# Nanobody substitutions against a UspA domain

The site on this UspA domain-containing protein from Xanthomonadaceae poses a mixed chemical problem. Its loop and helical segments present proline, valine, isoleucine and aromatic side chains alongside arginines and an aspartate, so a binder has to cover greasy surface while accommodating charges of both signs.

Target sequence: MKILVTVDGSDISARALKFAARLAKQVDKAAVIVLHVDPPVFPGVERRIGKEAVQSYHADNHEHALSAARKALARSKVEIEEVRAVGEIAETILAVARKRKAELIVMGSHGRGAVKGVLLGSVSSKVIAQTDIPVTIVR

Starting nanobody (VHH) sequence: EVQLVESGGGLVQPGRSLTLSCAASGFTGSIIYYGWYRQAPGKQRELVAAILGERTRYADSVKGRFTISRDNAKNSIYLQMNSLRPEDTALYYCAADKVFGEYEYWGQGTQVTVSS

Structure prediction before any mutation:
């Protein structure tokens, strides 16, 4: 069973990842794909600071989010694959889920900018609306 | 309202140092990009230094002499200018880019004059 988990360094995403790891232990030959999607910078920023600086900026953000994910799973023996992408977040989640033939998407209800009183963030709402793959929302 | 306020300009002798500051206020998100620009009389505005996250870039004319830095807690950036030369005389502007999808914001500028 392939489980795609999205992370962004938030506590909610860490809870989502821990849930996916617990589920994977209950399933024979489960694989967990941990995805971090970083939003792109404006083209003007790249022109001003250079392509290498933009690439390094994304690498720093990826390592921050995935380092937090590794710490959350430090005691887990679940096999994981880390995937890094830059793009529109919901669209990229869906594209990776299809390409990797994920059978389940696990994600937090909100991202880093959670709004009090809102049931679902914009990314989770878009993913649910646009896929036939089962989605588990962790609160 | 978003505002960028530059300060720290002045008249200095060649070889001396100045520190410019740019304070951002009225932002409702993270600023990921800051730039220092300058414009001398009769010349086009040019990039002096930029910072994206922890990554920096400098104009060739200022490398080794100028240092850009940021204080995320204060939404501020600084430009440390060492070994100033008469050709560094210009009006210095800061610019900031809000979290993705927002247009660039500019300050009013602070004058730096380097002369004997």
């Amino acid at each position: 069973m392939k489980i795609l988990v999205t992370v962004d360094g938030s506590d909610i995403s860490a809870r989502a990842l821990k849930f996916a790891a617990r589920l994977a232990k209950q399933v024979d030959k489960a694989a967990v794909i941990v995805l971090h999607v970083d939003p792109p910078v404006f083209p003007g920023v790249e022109r001003r600071i250079g392509k290498e600086a933009v690439q390094s900026y994304h690498a720093d953000n990826h390592e921050h989010a995935l380092s937090a994910a590794r710490k959350a799973l430090a005691r887990s023996k679940v096999e994981i694959e880390e995937v890094r992408a830059v793009g529109e977040i919901a669209e990229t989640i869906l594209a990776v889920a299809r390409k990797r033939k994920a059978e389940l998407i696990v994600m937090g209800s909100h991202g880093r900018g959670a709004v009090k009183g809102v049931l679902l963030g914009s990314v989770s709402s878009k993913v649910i609306a646009q896929t036939d793959i089962p989605v588990t929302i962790v609160r | 309202e978003v505002q960028l306020v530059e300060s720290g300009g002045g008249l200095v002798q060649p070889g001396r140092s100045l520190t410019l500051s740019c304070a951002a206020s009225g932002f409702t998100g993270s600023i990921i990009y800051y730039g220092w620009y300058r414009q001398a009389p009769g010349k086009q505005r040019e990039l002096v230094a930029a910072i994206l996250g922890e990554r920096t870039r400098y104009a060739d004319s200022v490398k080794g002499r100028f240092t850009i830095s940021r204080d995320n807690a204060k939404n501020s950036i600084y430009l440390q200018m060492n070994s100033l030369r008469p050709e560094d005389t210009a009006l210095y502007y800061c610019a900031a880019d809000k979290v993705f999808g927002e247009y660039e914001y500019w300050g009013q500028g602070t004058q730096v004059t380097v002369s004997s």

All structures and binding effects here come from computation, not experiment. Numbering is sequential along each chain and follows no antibody scheme. Each trial is made on, and compared with, the template, meaning the best design so far.

## Trial 1: Y33D/E104Y

Binder Tyr33 in CDR1 rests against target Val45 and Arg48, and Glu104 in CDR3 forms a salt bridge with that arginine. Replacing both is predicted to weaken binding greatly. No reliable binding mode emerges, and either the lost ring or the lost ion pair could contribute.

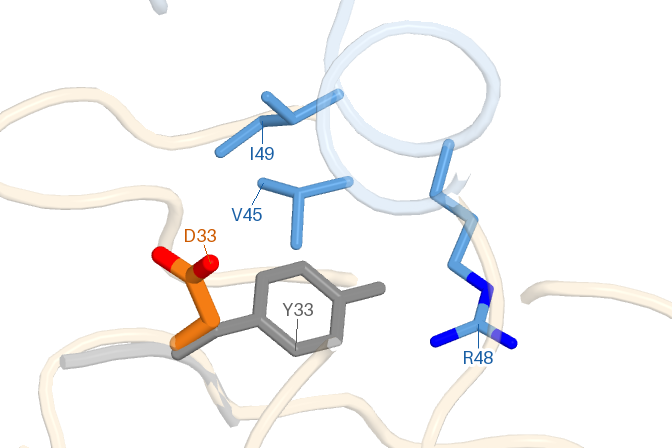
Y33D overlaid on the template's pose, with the old side chain gray, the new one orange, and target Val45, Arg48 and Ile49 blue. These views use one predicted model apiece and draw its polar contacts as dashes; some don't hold up in repeat predictions, and the text doesn't count them.

## Trial 2: L52F

Leu52 in the binder's CDR2 nestles among target Val41, Val45, Ile49, Val54 and Tyr57. With phenylalanine, predicted affinity is far lower. The complex becomes uncertain, but since both side chains are hydrophobic, the likely trouble is fitting a larger, rigid ring.

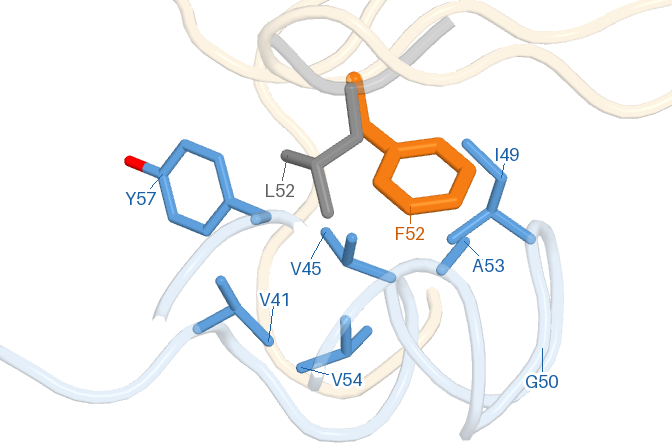
L52F overlaid on the template's pose, among target Val41, Val45, Ile49, Val54 and Tyr57.

## Trial 3: Y33K/G53K

Lysines replace binder Tyr33, which covers target Val45 and Arg48, and CDR2 Gly53, which grazes target Tyr57. The pair is predicted to diminish binding sharply. Without a dependable structure, repulsion from Arg48 and crowding at the former glycine are only plausible explanations.

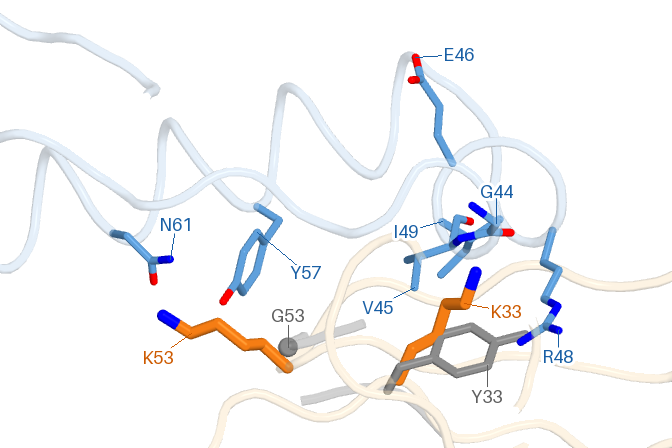
Y33K/G53K overlaid on the template's pose, near target Val45, Arg48 and Tyr57.

## Trial 4: T56P

Binder Thr56 in CDR2 makes only glancing contact with target Ile49. Proline here gives much lower predicted affinity and no settled placement. So slight a contact hardly explains this; proline may instead distort the backbone between the binder's Arg55 and Arg57, which both engage the target.

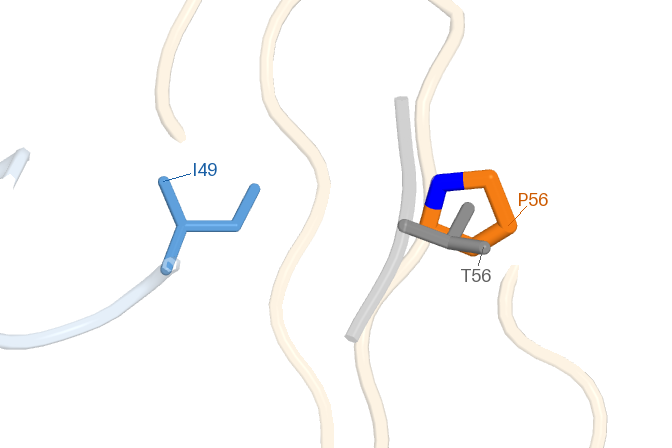
T56P overlaid on the template's pose, beside target Ile49.

## Trial 5: G53K/F100W

Binder Gly53, at the edge of target Tyr57, becomes lysine, while CDR3 Phe100, lying against target Pro40, becomes tryptophan. This is predicted to weaken binding. The new contacts are uncertain, and the added bulk could be unwelcome at either position.

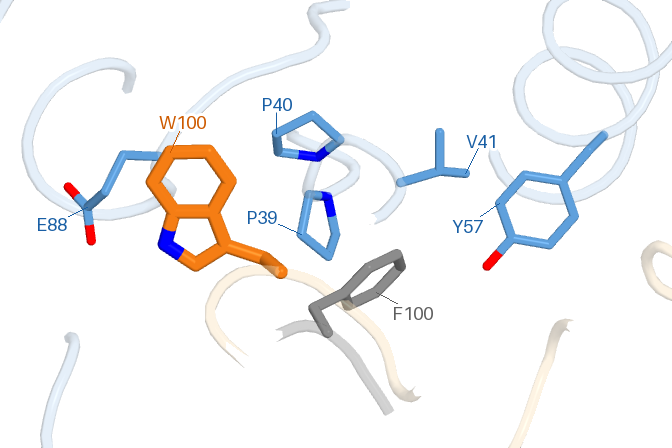
F100W with target Pro39, Pro40, Val41 and Tyr57.

## Trial 6: G53D/E104A

The binder gains a carboxylate at Gly53, near target Tyr57, and gives up the one on Glu104 that pairs with target Arg48. Predicted affinity is far lower, with no well-defined complex. An extra acid near target Asp60 may be repelled, though its effect cannot be separated from that of the missing salt bridge.

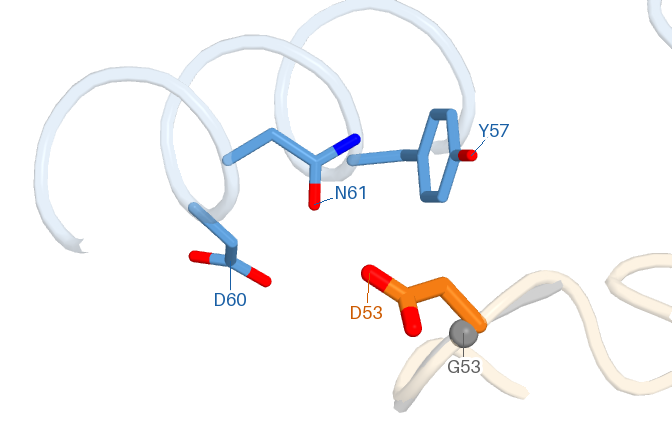
G53D overlaid on the template's pose, near target Tyr57, Asp60 and Asn61.

## Trial 7: G53P/F100A

Proline replaces binder Gly53 beside target Tyr57, and alanine removes the Phe100 ring that meets target Pro40. Together they are predicted to diminish binding severely, leaving the geometry unresolved. Every replacement of Gly53 has fared poorly, which suggests the turn needs glycine's small size or flexibility, but each came with a second substitution.

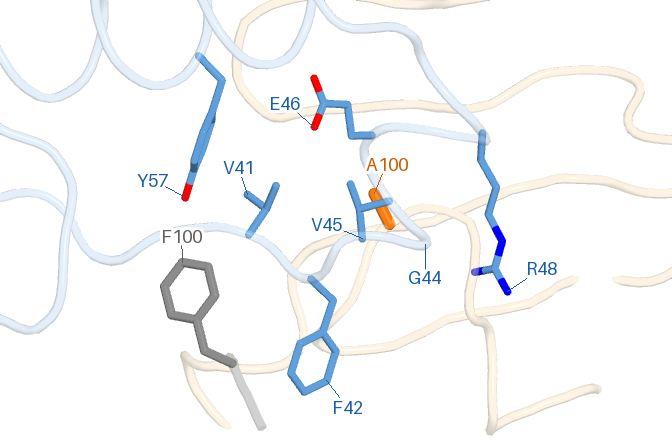
F100A overlaid on the template's pose, with target Val41, Phe42, Val45 and Tyr57.

## Trial 8: I32V/R57K

Binder Ile32 in CDR1 brushes target Val41 and Tyr57. Arg57 in CDR2 hydrogen-bonds to the backbone of target Arg48 and leans on Ile49. With both substituted, predicted affinity is essentially unchanged, and the template stays. Binder Val32 settles against Tyr57 and Lys57 keeps both of the arginine's interactions, as might be expected of conservative exchanges.

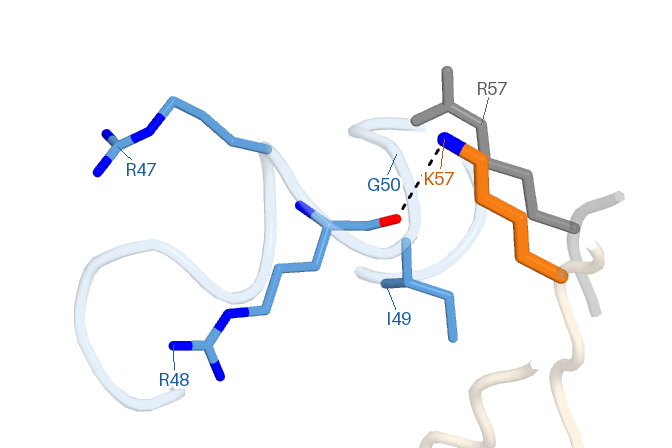
R57K with target Arg47, Arg48, Ile49 and Gly50.

## Trial 9: D97R

Asp97 in the binder's CDR3 lightly touches target Phe42 and Val45 and pairs with Arg48. Reversing its charge is predicted to weaken binding drastically. No trustworthy arrangement results, probably because a long cation now sits close to the target's arginine.

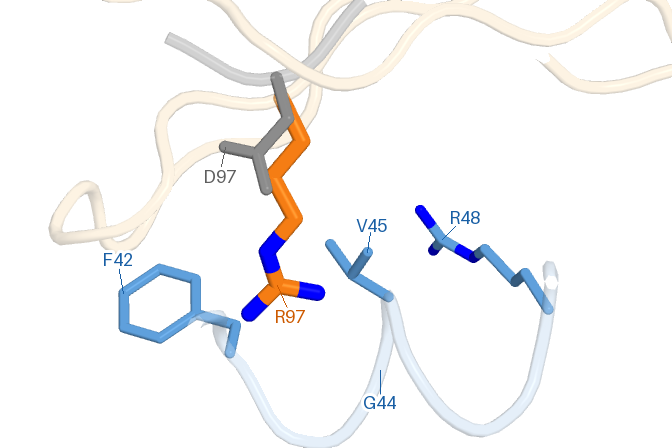
D97R overlaid on the template's pose, near target Phe42, Val45 and Arg48.

## Trial 10: E54R

Glu54 in the binder's CDR2 sits near the similarly charged target Asp60. Reversing its charge is predicted to strengthen binding, and this variant becomes the template. Arg54 forms a salt bridge with Asp60, so the gain likely comes from turning a repulsion into an attraction.

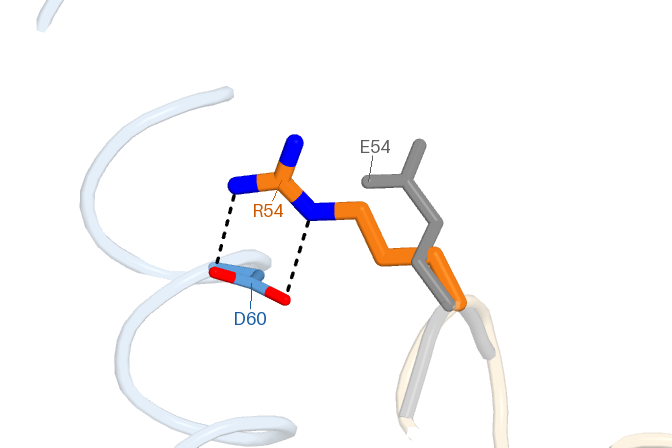
E54R with target Asp60.

## Trial 11: V99A/E104I

In the binder's CDR3, Val99 skims target Phe42, while Glu104 lies along target Arg48 and pairs with its charge. Predicted affinity is higher with the two substitutions, and both join E54R in the template.

Ala99 has no persistent contact, whereas Ile104 meets Phe42. Binder Asp97 now presses against target Val45 but loses its salt bridge to Arg48. New hydrophobic contact may outweigh the lost ion pairs, although neither substitution is tested alone.

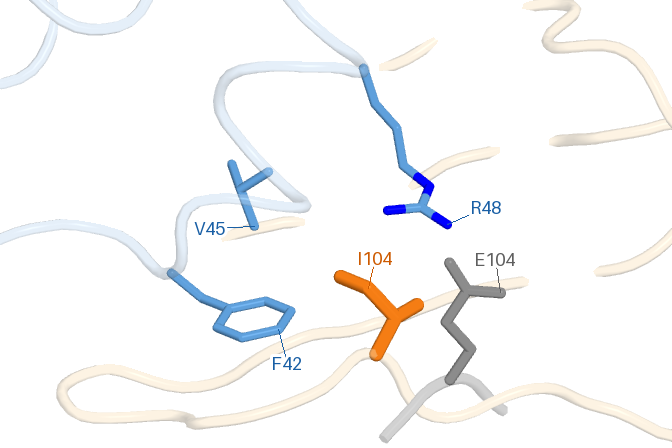
E104I with target Phe42, Val45 and Arg48.

## Trial 12: I51Y

Binder Ile51 in CDR2 only just reaches target Ile49. Tyrosine is predicted to diminish binding greatly, and the nanobody cannot be placed reliably. This position usually faces the nanobody's core, so a bulky ring may displace the loop carrying Leu52.

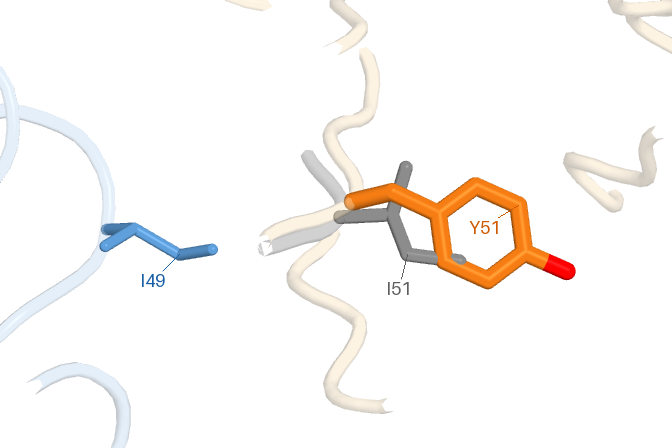
I51Y with target Ile49.

## Trial 13: A99V/G101V

Valines replace two CDR3 residues of the binder: Ala99, which has no steady partner, and Gly101, which grazes target Phe42. The pair is predicted to boost binding and is carried forward.

The restored Val99 lies against target Pro39, while Val101 still only brushes Phe42. In CDR1, Ile32 gains contact with target Val41, and Tyr33 hydrogen-bonds to target Arg48 and reaches Ile49. The valines may reshape CDR3 so that the whole binding face seats better, but their shares are unknown.

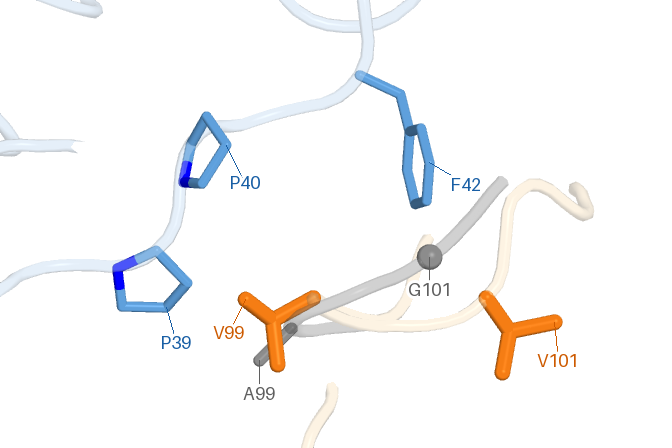
A99V/G101V with target Pro39, Pro40 and Phe42.

## Trial 14: F100S/E102K

In this template's CDR3, Phe100 rests on target Pro39 and Glu102 on target Phe42. With serine and lysine, predicted affinity is much lower. Ser100 makes no lasting contact, while Lys102 stays on Phe42. Binder Ile104 reaches target Arg48, but Tyr33 loses its hydrogen bond to that residue and its contact with target Ile49. Losing the ring may loosen the interface, and the charge reversal may also contribute.

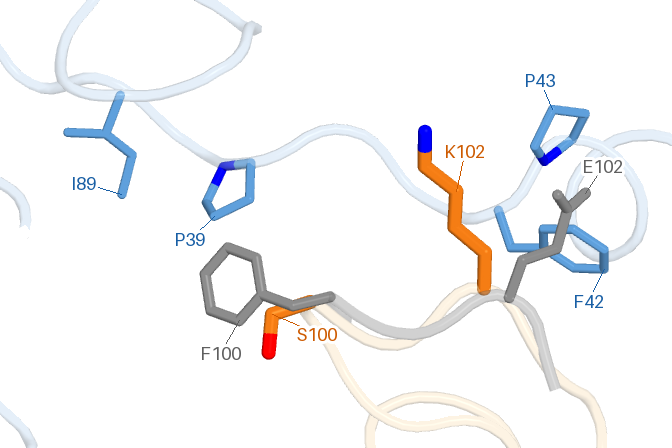
F100S/E102K with target Pro39, Phe42, Pro43 and Ile89.

## Trial 15: Y33F/D97T

Binder Tyr33 contacts target Val45, Arg48 and Ile49 and hydrogen-bonds to the arginine. Binder Asp97 touches Val45 and, in this template, again forms a salt bridge with Arg48. Substituting both is predicted to weaken binding markedly.

Phe33 and Thr97 keep the packing but lose both polar bonds. Elsewhere, binder Ile104 gains target Phe42 and Arg48, and binder Arg55 leaves target Ala53. The likely lesson is that Arg48 needs polar partners as well as cover, though which bond matters more is unresolved.

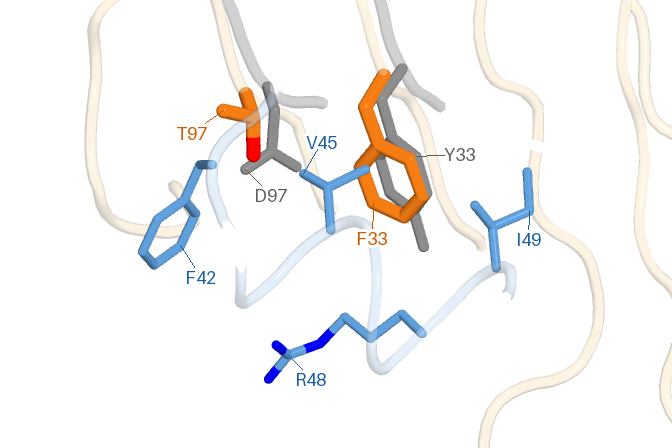
Y33F/D97T with target Phe42, Val45, Arg48 and Ile49.

## Trial 16: R55A/V101P

Arg55 in the binder's CDR2 runs along target Ala53, Ser56 and Tyr57 to a salt bridge with Asp60, while binder Val101 skims target Phe42. Alanine and proline here give far lower predicted affinity. Ala55 retains only Ala53, Pro101 remains marginal, and binder Ile32 loses target Val41. Removing the arginine's reach and charge is a likely cost, but proline could also disturb CDR3.

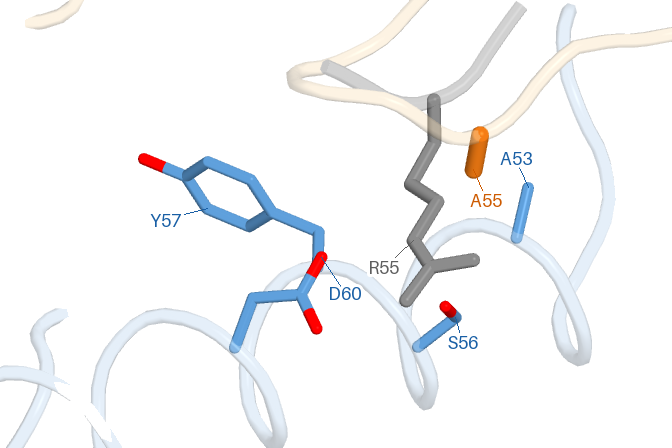
R55A with target Ala53, Ser56, Tyr57 and Asp60.

## Trial 17: R57K/V99A

Binder Arg57 bonds to the backbone of target Arg48 and touches Ile49, and binder Val99 sits against target Pro39. The two substitutions are predicted to diminish binding strongly, so the template stands.

Lys57 preserves the arginine's contacts, but Ala99 and its neighbour Phe100 both lose Pro39. Binder Tyr33 also loses Ile49, while Ile104 gains Arg48. Each substitution appeared earlier in a pair that carried no penalty, so context seems to matter: with Val101 present, CDR3 may depend on Val99 to hold it against the target.

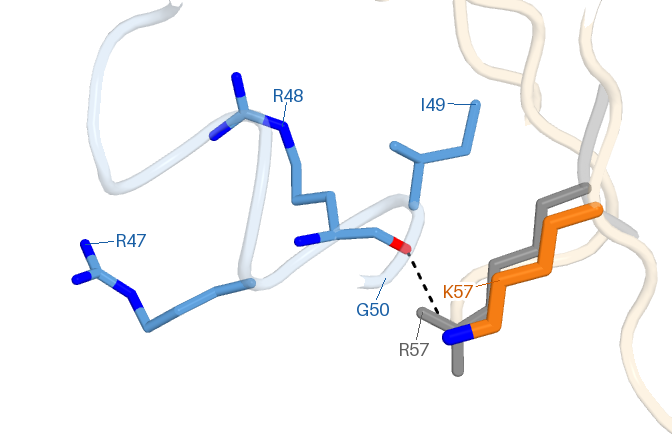
R57K with target Arg47, Arg48, Ile49 and Gly50.

## The E54R/G101V/E104I design

The best design overall is the template from trial 13. Its predicted affinity is far higher than that of the start, and its interface is modelled with confidence.

Final sequence: EVQLVESGGGLVQPGRSLTLSCAASGFTGSIIYYGWYRQAPGKQRELVAAILGRRTRYADSVKGRFTISRDNAKNSIYLQMNSLRPEDTALYYCAADKVFVEYIYWGQGTQVTVSS

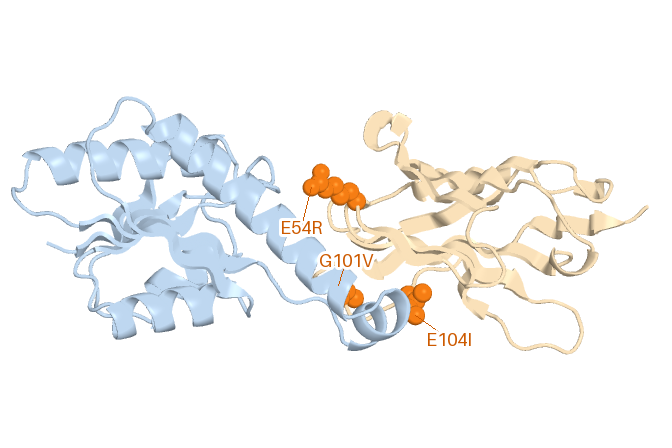
The whole final complex, with the target pale blue, the binder pale orange and the E54R/G101V/E104I side chains as orange spheres.

## What this target wants from a binder

The predictions favor leucine at binder position 52, fitted among target Val41, Val45, Ile49, Val54 and Tyr57, with binder Ile32 and Ala50 extending the nonpolar cover. Around target Arg48 they favor polar partners: binder Tyr33, framework Tyr37 and the acid Asp97, plus a long donor at position 57 for the backbone. Facing target Asp60, they favor arginines at binder positions 54 and 55.

In CDR3, the preferred combination is largely hydrophobic, with Val99 and Phe100 on target Pro39, alongside Glu102 on target Phe42. Binder Val101 and Ile104 belong to it, though neither makes a firm contact in the final model and neither is tested alone.

The predictions argue against aromatic bulk at binder positions 51 and 52, proline at 56, an acid at 54 and a cation at 97. On the less direct evidence of paired substitutions, they also discourage replacing Gly53, putting a charge at 33, or trimming the side chains at 55 and 100.